# A two-helix minibinder against a DUF4143 domain-containing protein

The target was a bacterial DUF4143 domain-containing protein, possibly represented here by a single domain. Its site was a largely helical surface, rich in leucines and interspersed with charged side chains.

Target sequence: MPVPTTIAAYDAFILYPAHRYDIKGKRILKQEKKYYAVDLGMRRILCSNNVRDIGRLLENVVFLELMRREGDVYVGQSSGGEIDFVTNGPGGRRYYQVSESVHDSATLDRELSSLRAVRDNYPKTLITLDDERPYSHEDIRQVYALDWLLNEDHKKQ

Starting binder, 63 residues: DLENQIKLIDEFKEILQEIIEELEEREKKGEISKNKKTLLNLVKAFKVIYKRIKDFLEEKLKQ

Structure prediction before any mutation:
């Protein structure tokens, strides 16, 4: 059964991402889940030096900020794979990929390929913790996550 | 629901604050790696974002 990616992924990005479940008729004791997962999963992630664990935290923060800015946030599913976030806010549809770093060329290629598989002209953004000036890969804009998160364009002017 | 999300944000902010305090203690002792310094800066910024999200959700509750 194809996962109802939009709804299930939205639940996975609430503050307790271990809230995830298989909706294939299997009932899960999800309700004890939330605060238990935060204590266990997030503390372990933040106490390790695993760079990949920081990426998960970044995804959560980006999800919450997108929700604040644009309302409904979904995980996209296309023939080219998963898109981390898809929004349909007041300014139209937008696509986002989030990665801790894309200094590794294979990682960069993978993130860009996912966005390029979406064959439309809506804005596509790659958000990373690579502290560099904004850069464009053709029609895909790469931005530093903290600048993106903390920058409120309407207030910078 | 919004009240539950706000409570979860508060709990997570407390976890972030605990991590900030632990990492700052190591920094004071000169026992912090470059990667952990980077983590400290990121967690501080994330805490600011979670506070902003909390304020946003609280404002929605009052509508």
């Amino acid at each position: 059964m194809p996962v109802p990616t939009t709804i299930a992924a939205y639940d996975a990005f609430i503050l307790y991402p271990a809230h995830r479940y298989d909706i294939k008729g299997k009932r899960i004791l999800k309700q004890e889940k939330k605060y238990y997962a935060v204590d266990l999963g997030m503390r372990r992630i933040l106490c390790s030096n695993n760079v990949r664990d920081i990426g998960r935290l970044l995804e959560n923060v980006v999800f919450l900020e997108l929700m604040r800015r644009e309302g409904d946030v979904y995980v996209g599913q296309s023939s080219g794979g998963e898109i981390d976030f898809v929004t349909n806010g007041p300014g139209g549809r937008r696509y986002y990929q989030v990665s801790e770093s894309v200094h590794d060329s294979a990682t960069l290629d993978r993130e860009l390929s996912s966005l390029r598989a979406v064959r439309d002209n809506y804005p596509k953004t790659l958000i990373t913790l690579d502290d560099e000036r904004p850069y464009s890969h053709e029609d895909i804009r790469q931005v530093y996550a903290l600048d993106w998160l903390l920058n409120e364009d309407h207030k910078k002017q | 629901d919004l009240e539950n999300q706000i409570k979860l944000i508060d709990e997570f902010k407390e976890i972030l604050q605990e991590i900030i305090e632990e990492l700052e203690e190591r920094e004071k002792k000169g026992e912090i790696s470059k990667n952990k310094k980077t983590l400290l800066n990121l967690v501080k910024a994330f805490k600011v974002i979670y506070k902003r999200i909390k304020d946003f959700l609280e404002e929605k509750l009052k509508q």

Initially, the binder's first helix lay against target V38, M42, R43 and L46. Its second followed a nonpolar track, including target I54, L57, V61, L64 and L149, toward the target's charged E65, R68 and E152. All structures and binding changes described here were computed, not measured. Each trial applied one or more swaps to the running best.

## Trial 1: I49V

The I49V variant showed poorer predicted binding. In the binder's second helix, I49 had touched target V61 and L149. Valine, one carbon smaller, kept L149 but exchanged V61 for L64. The binder shifted, and its I53 and F56 lost contact with target R68, suggesting that the larger side chain helped seat this helix. The starting design remained the running best.

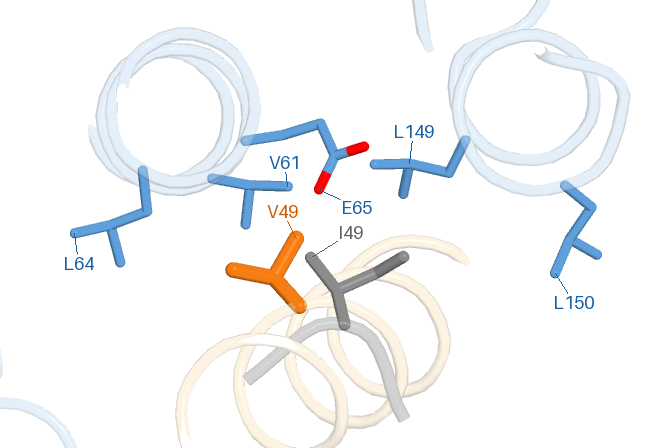
Binder swap I49V near target V61, L64 and L149, with the old side chain gray, the new one orange and target residues blue. Each close-up shows one of several predicted models, with close polar atoms joined by dashes; the description keeps to bonds found in a majority of the models.

## Trial 2: L39I

In this model, L39I appeared to leave the binder better at binding the target. The second-helix leucine had rested against target L46 and I54, whereas isoleucine met only L46. On the first helix, however, binder F12 gained target I14 and L40, and binder E22 formed a salt bridge with target R43. Branching closer to the backbone may have let the neighboring helix settle more favorably. The swap was carried forward.

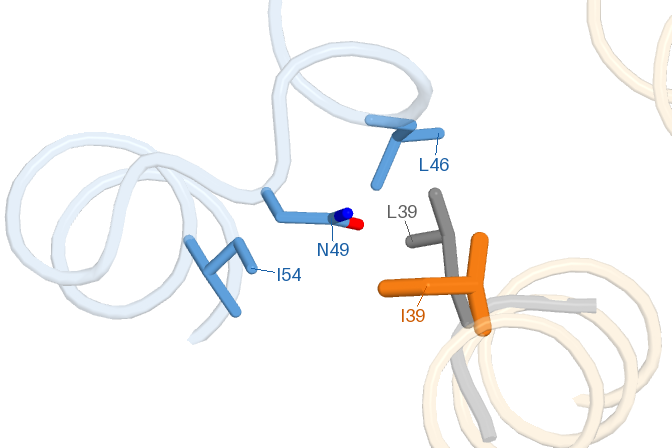
Binder swap L39I beside target L46, N49 and I54.

## Trial 3: F12Q, K36Q and F56Q

According to the prediction, F12Q, K36Q and F56Q together made the binder far better at holding the target. Binder K36 had hydrogen-bonded to the backbone of target C47. Glutamine, whose amide both donates and accepts hydrogen bonds, kept that link and added bonds to the target's S48 backbone and N49. Binder Q12 retained target I14 and L40 but lost V38, while binder Q56 still leaned on target R68.

The pose shifted, bringing binder E22, L23 and R26 against target C47. No single swap could be credited, and all three entered the running best.

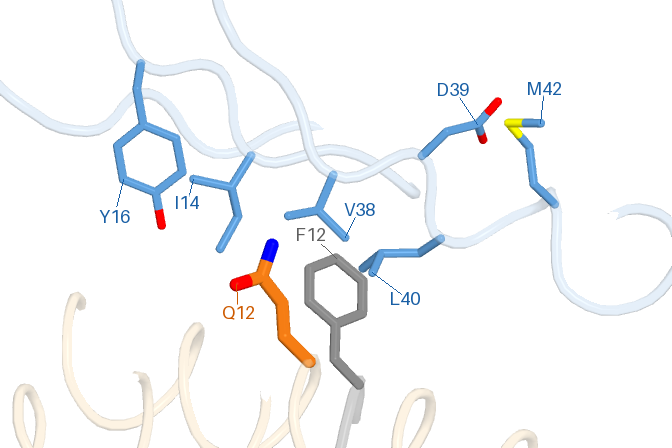
Binder swap F12Q among target I14, V38 and L40.

## Trial 4: R26K

With R26K, predicted affinity for the target was roughly maintained. On the binder's first helix, R26 had lain against target C47 and hydrogen-bonded to its backbone. Lysine preserved only the hydrogen bond, and binder F46 lost target V38. Another long, positive side chain apparently served about as well, but the running best kept arginine.

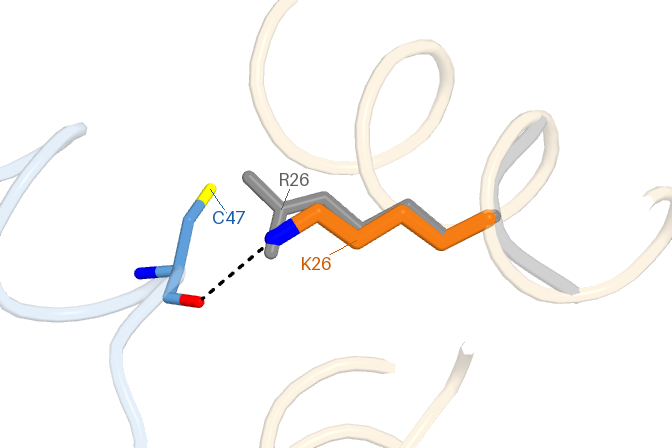
Binder swap R26K near target C47, with the old binder laid onto the new pose.

## Trial 5: R26V

The R26V variant showed weaker computed binding. Valine is short and has no side-chain hydrogen-bond donor, and it made no lasting contact where arginine had reached target C47. The binder moved, and its E22 also left C47. Lost reach or polarity could have explained the decline, and the swap was dropped.

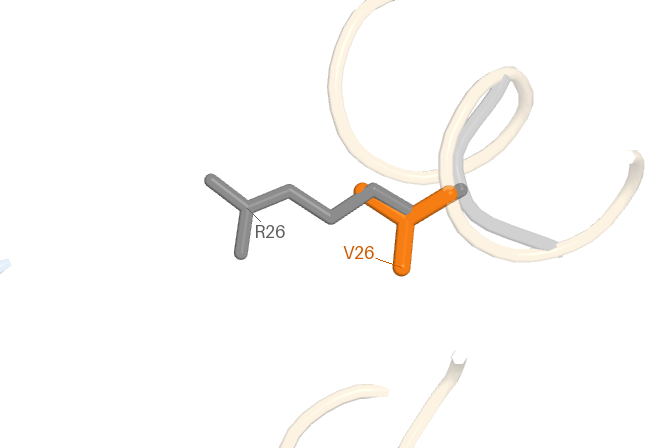
Binder swap R26V, with the old binder laid onto the new pose and no target residue close enough to draw.

## Trial 6: S33E, A45I and R52K

In the model, S33E, A45I and R52K appeared to leave the binder far worse at binding the target. In the binder's loop, S33 had grazed target N49, while glutamate found no steady partner. Binder A45 had touched target L150, but isoleucine instead met target V61, A145, L146 and L149.

Binder R52 had formed salt bridges with target E65 and E152. Lysine kept only the first and lay near the target's positive R69 as well as R68. Crowding or poorer charge pairing might have shifted the pose, but the effects could not be separated. None of the swaps was kept.

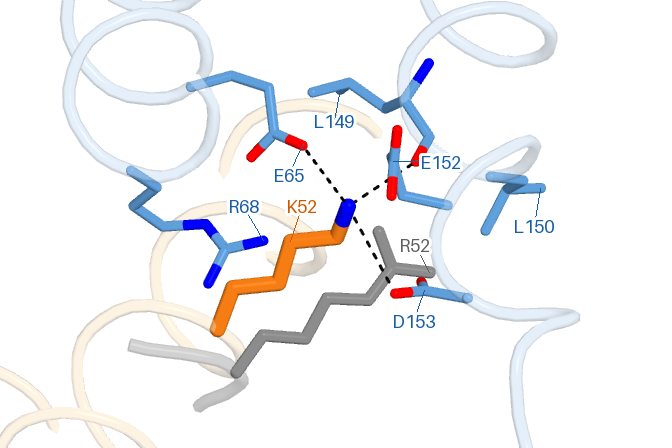
Binder swap R52K beside target E65, R68 and E152.

## Trial 7: R26Y, L42Y and I53E

By the prediction, R26Y, L42Y and I53E made the binder much worse at holding the target. Previously, binder R26 had engaged target C47, binder L42 had nestled among target L57, L58 and L129, and binder I53 had touched target R68. The variant could not be placed reliably, so its contacts were unknown. A bulky, hydroxyl-bearing ring among the leucines was one possible cause. The running best stood.

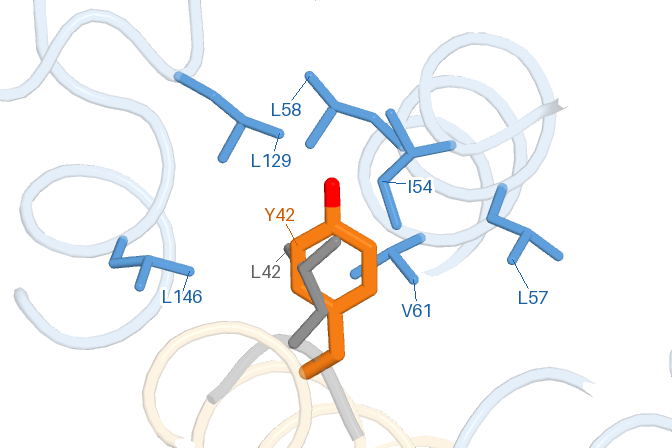
Binder swap L42Y with target L57, L58 and L129.

## Trial 8: Q12W, L42I and F46V

After Q12W, L42I and F46V, computed affinity stayed about the same. Tryptophan kept target L40 and traded I14 for D39. Isoleucine retained only L57 of the target's leucine cluster. Binder F46 had touched target V38, L57, V61 and L64, while valine reached just V61. New contacts from binder I19 to target L46 and binder A45 to target L149 may have offset these losses. The swaps were not adopted.

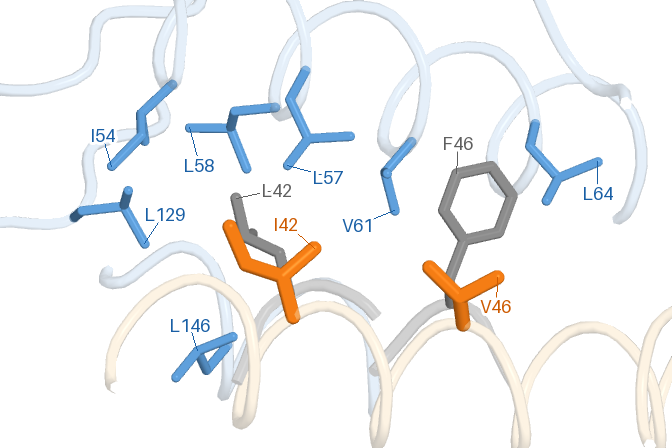
Binder swaps L42I and F46V facing target L57, L58, V61, L64 and L129.

## Trial 9: I49Q

The I49Q variant showed far poorer predicted binding. In the running best, I49 lay against target L64 and E65. Glutamine kept E65 and hydrogen-bonded to the backbone of target L149, but lost L64. The new bond probably could not repay the cost of stripping water from an amide and giving up nonpolar contact. Isoleucine stayed.

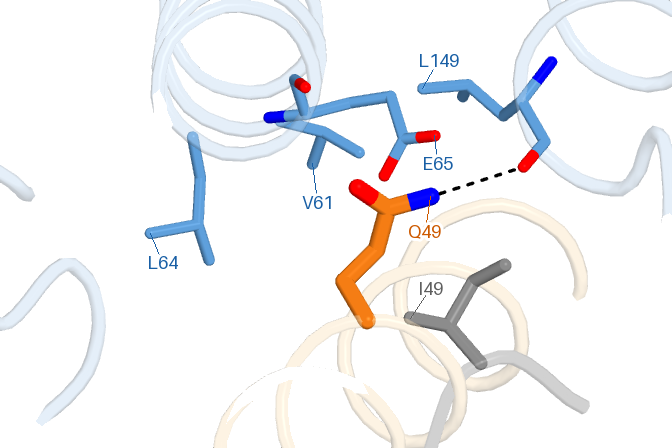
Binder swap I49Q near target L64, E65 and L149.

## Trial 10: Q12R, L23I and I49K

As modelled, Q12R, L23I and I49K left the binder far worse at binding the target. Arginine exchanged contacts with target I14 and L40 for a salt bridge to D39. Binder position 23 lost target C47, and the pose moved.

Lysine gave up target L64 and paired with target E65 and E152, but also approached the target's like-charged R68 and R69. The result was consistent with a nonpolar preference at binder position 49, without isolating it. All three swaps were discarded.

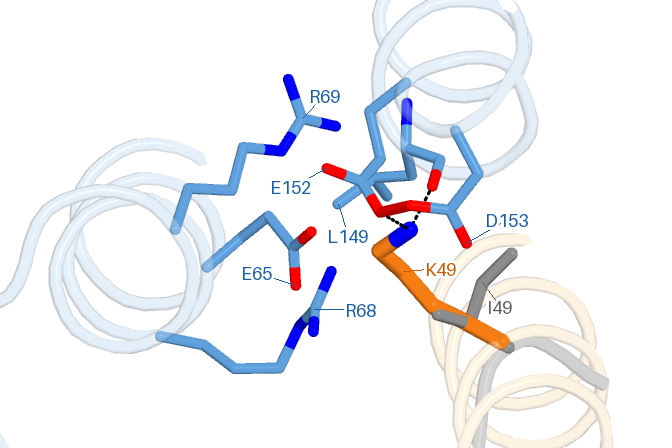
Binder swap I49K among target E65, R68, R69 and E152, with the old binder laid onto the new pose.

## Trial 11: Q36H

According to the prediction, Q36H made the binder neither appreciably better nor worse at holding the target. Histidine gave up glutamine's hydrogen bonds to target C47, S48 and N49 and rested against target V51. That polar network therefore seemed replaceable, perhaps because the ring's contact compensated. The running best retained glutamine.

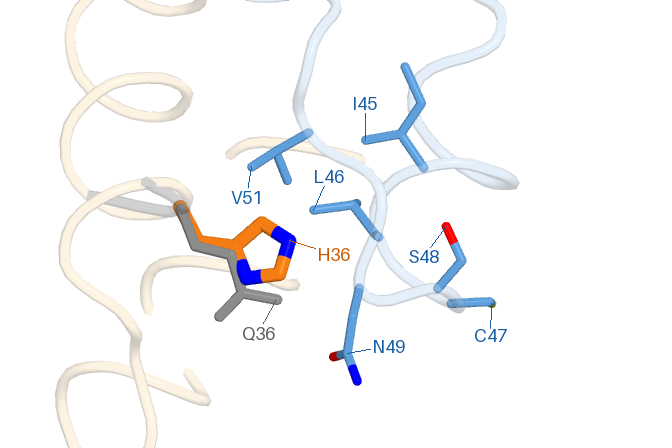
Binder swap Q36H beside target C47, S48, N49 and V51.

## Trial 12: T38W, L42W and V48L

With T38W, L42W and V48L, predicted affinity worsened sharply. Along the binder's second helix, T38 had met target I54, L42 the target's leucine cluster, and V48 target L150. No dependable arrangement emerged for the variant. Three enlargements may have overfilled the interface, although no new contacts were available to confirm this. None was carried forward.

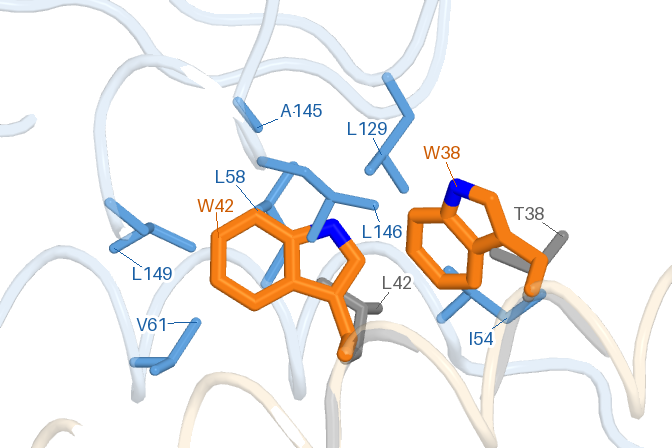
Binder swaps L42W and T38W near target I54, L58 and L129, with the variant laid onto the earlier design's pose.

## Trial 13: A45M

The A45M variant showed much poorer binding in the computation. Where alanine had touched target L150, methionine extended to target V61, A145, L146 and L149, as isoleucine had in trial 6. Meanwhile, binder I15 lost target L40, and binder E22 and L23 lost target C47. Extra bulk on the second helix seemed to gain local contact at the expense of the overall fit. Alanine stayed.

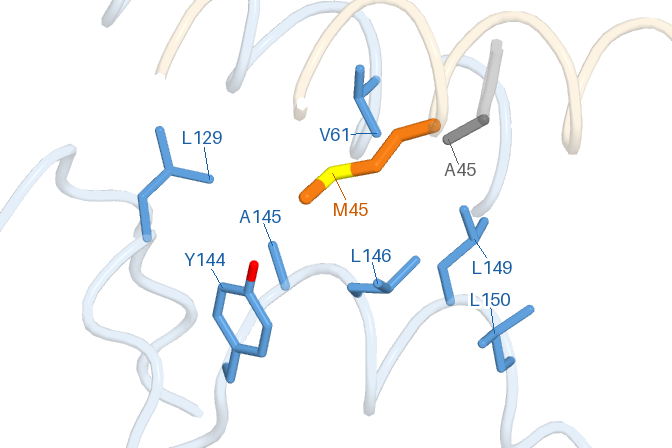
Binder swap A45M among target V61, A145, L146, L149 and L150.

## Trial 14: E22L

In this model, E22L appeared to leave binding about where it was. The first-helix glutamate had touched target C47, whereas leucine had no persistent partner. Binder L23 and R26 also disengaged from C47. The R26 hydrogen bond thus looked dispensable here, so its loss alone probably did not explain trial 5. The running best was unchanged.

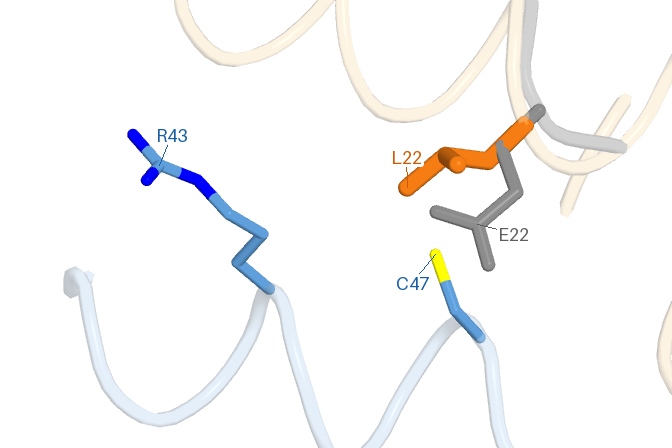
Binder swap E22L near target R43 and C47.

## Trial 15: V48A

By the prediction, V48A made little difference to the binder's hold on the target. Valine had rested on target L150, which alanine only brushed, suggesting that this second-helix contact contributed little. Valine was retained.

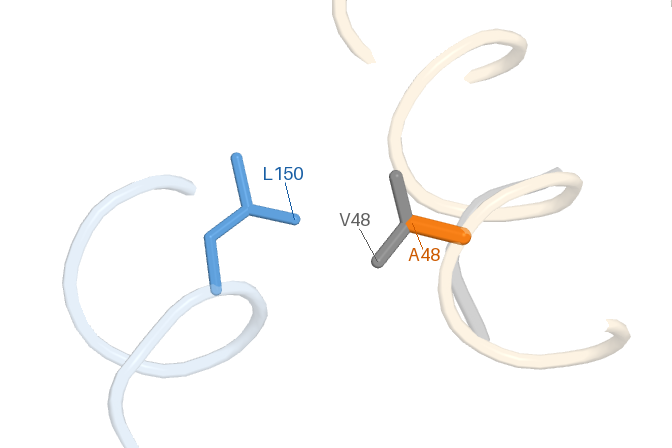
Binder swap V48A beside target L150.

## Trial 16: F46E

With F46E, predicted affinity for the target improved. Of the phenylalanine's target partners, V38, L57, V61 and L64, glutamate kept only V61. Binder R26 also lost its packing against target C47, and binder R52 its salt bridge to target E65. These contacts did not explain the gain. The swap joined the running best.

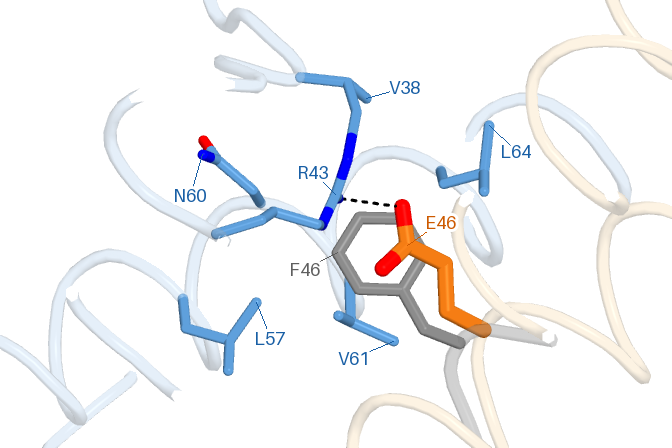
Binder swap F46E with target V38, R43, L57, V61 and L64.

## The resulting design

The overall best carried F12Q, K36Q, L39I, F46E and F56Q. It was predicted to bind far better than the starting design, and its interface was modelled with confidence.

Final sequence: DLENQIKLIDEQKEILQEIIEELEEREKKGEISKNQKTILNLVKAEKVIYKRIKDQLEEKLKQ

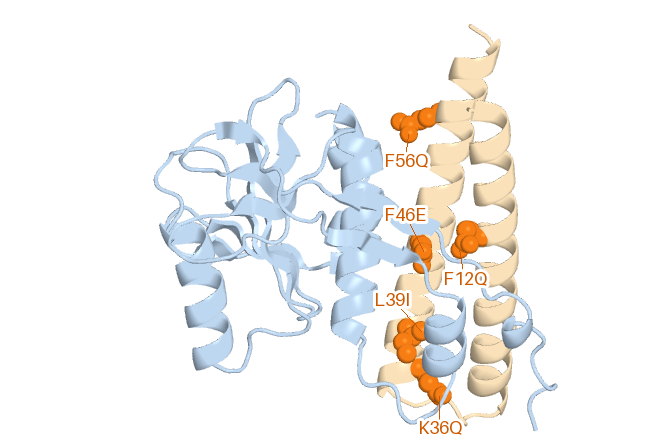
The whole final complex, with the target pale blue, the binder pale orange and side chains that differ from the start as orange spheres.

## What this target wants from a binder

The predictions favored a second helix with closely fitted aliphatic side chains: binder I39 against target L46, V51, I54 and L57, a small A45 beside target L149 and L150, and I49 against target L64 and E65. Binder L42 occupied the target's leucine cluster, with isoleucine tolerated in one combination. At binder position 46, glutamate was preferred to phenylalanine despite making less contact.

Around this core, the predictions favored polar residues: arginine or lysine at binder position 26 near target C47, and glutamines at 12, 36 and 56 as a set. Binder R52 paired with target E152, though it was never tested alone. Binder positions 22, 36 and 48 each tolerated a swap.

The clearest things to avoid, by these predictions, were added bulk at binder position 45, a smaller or polar residue at 49, and valine at 26. Large aromatics at 42 were also suspect, although they were tried only alongside other swaps.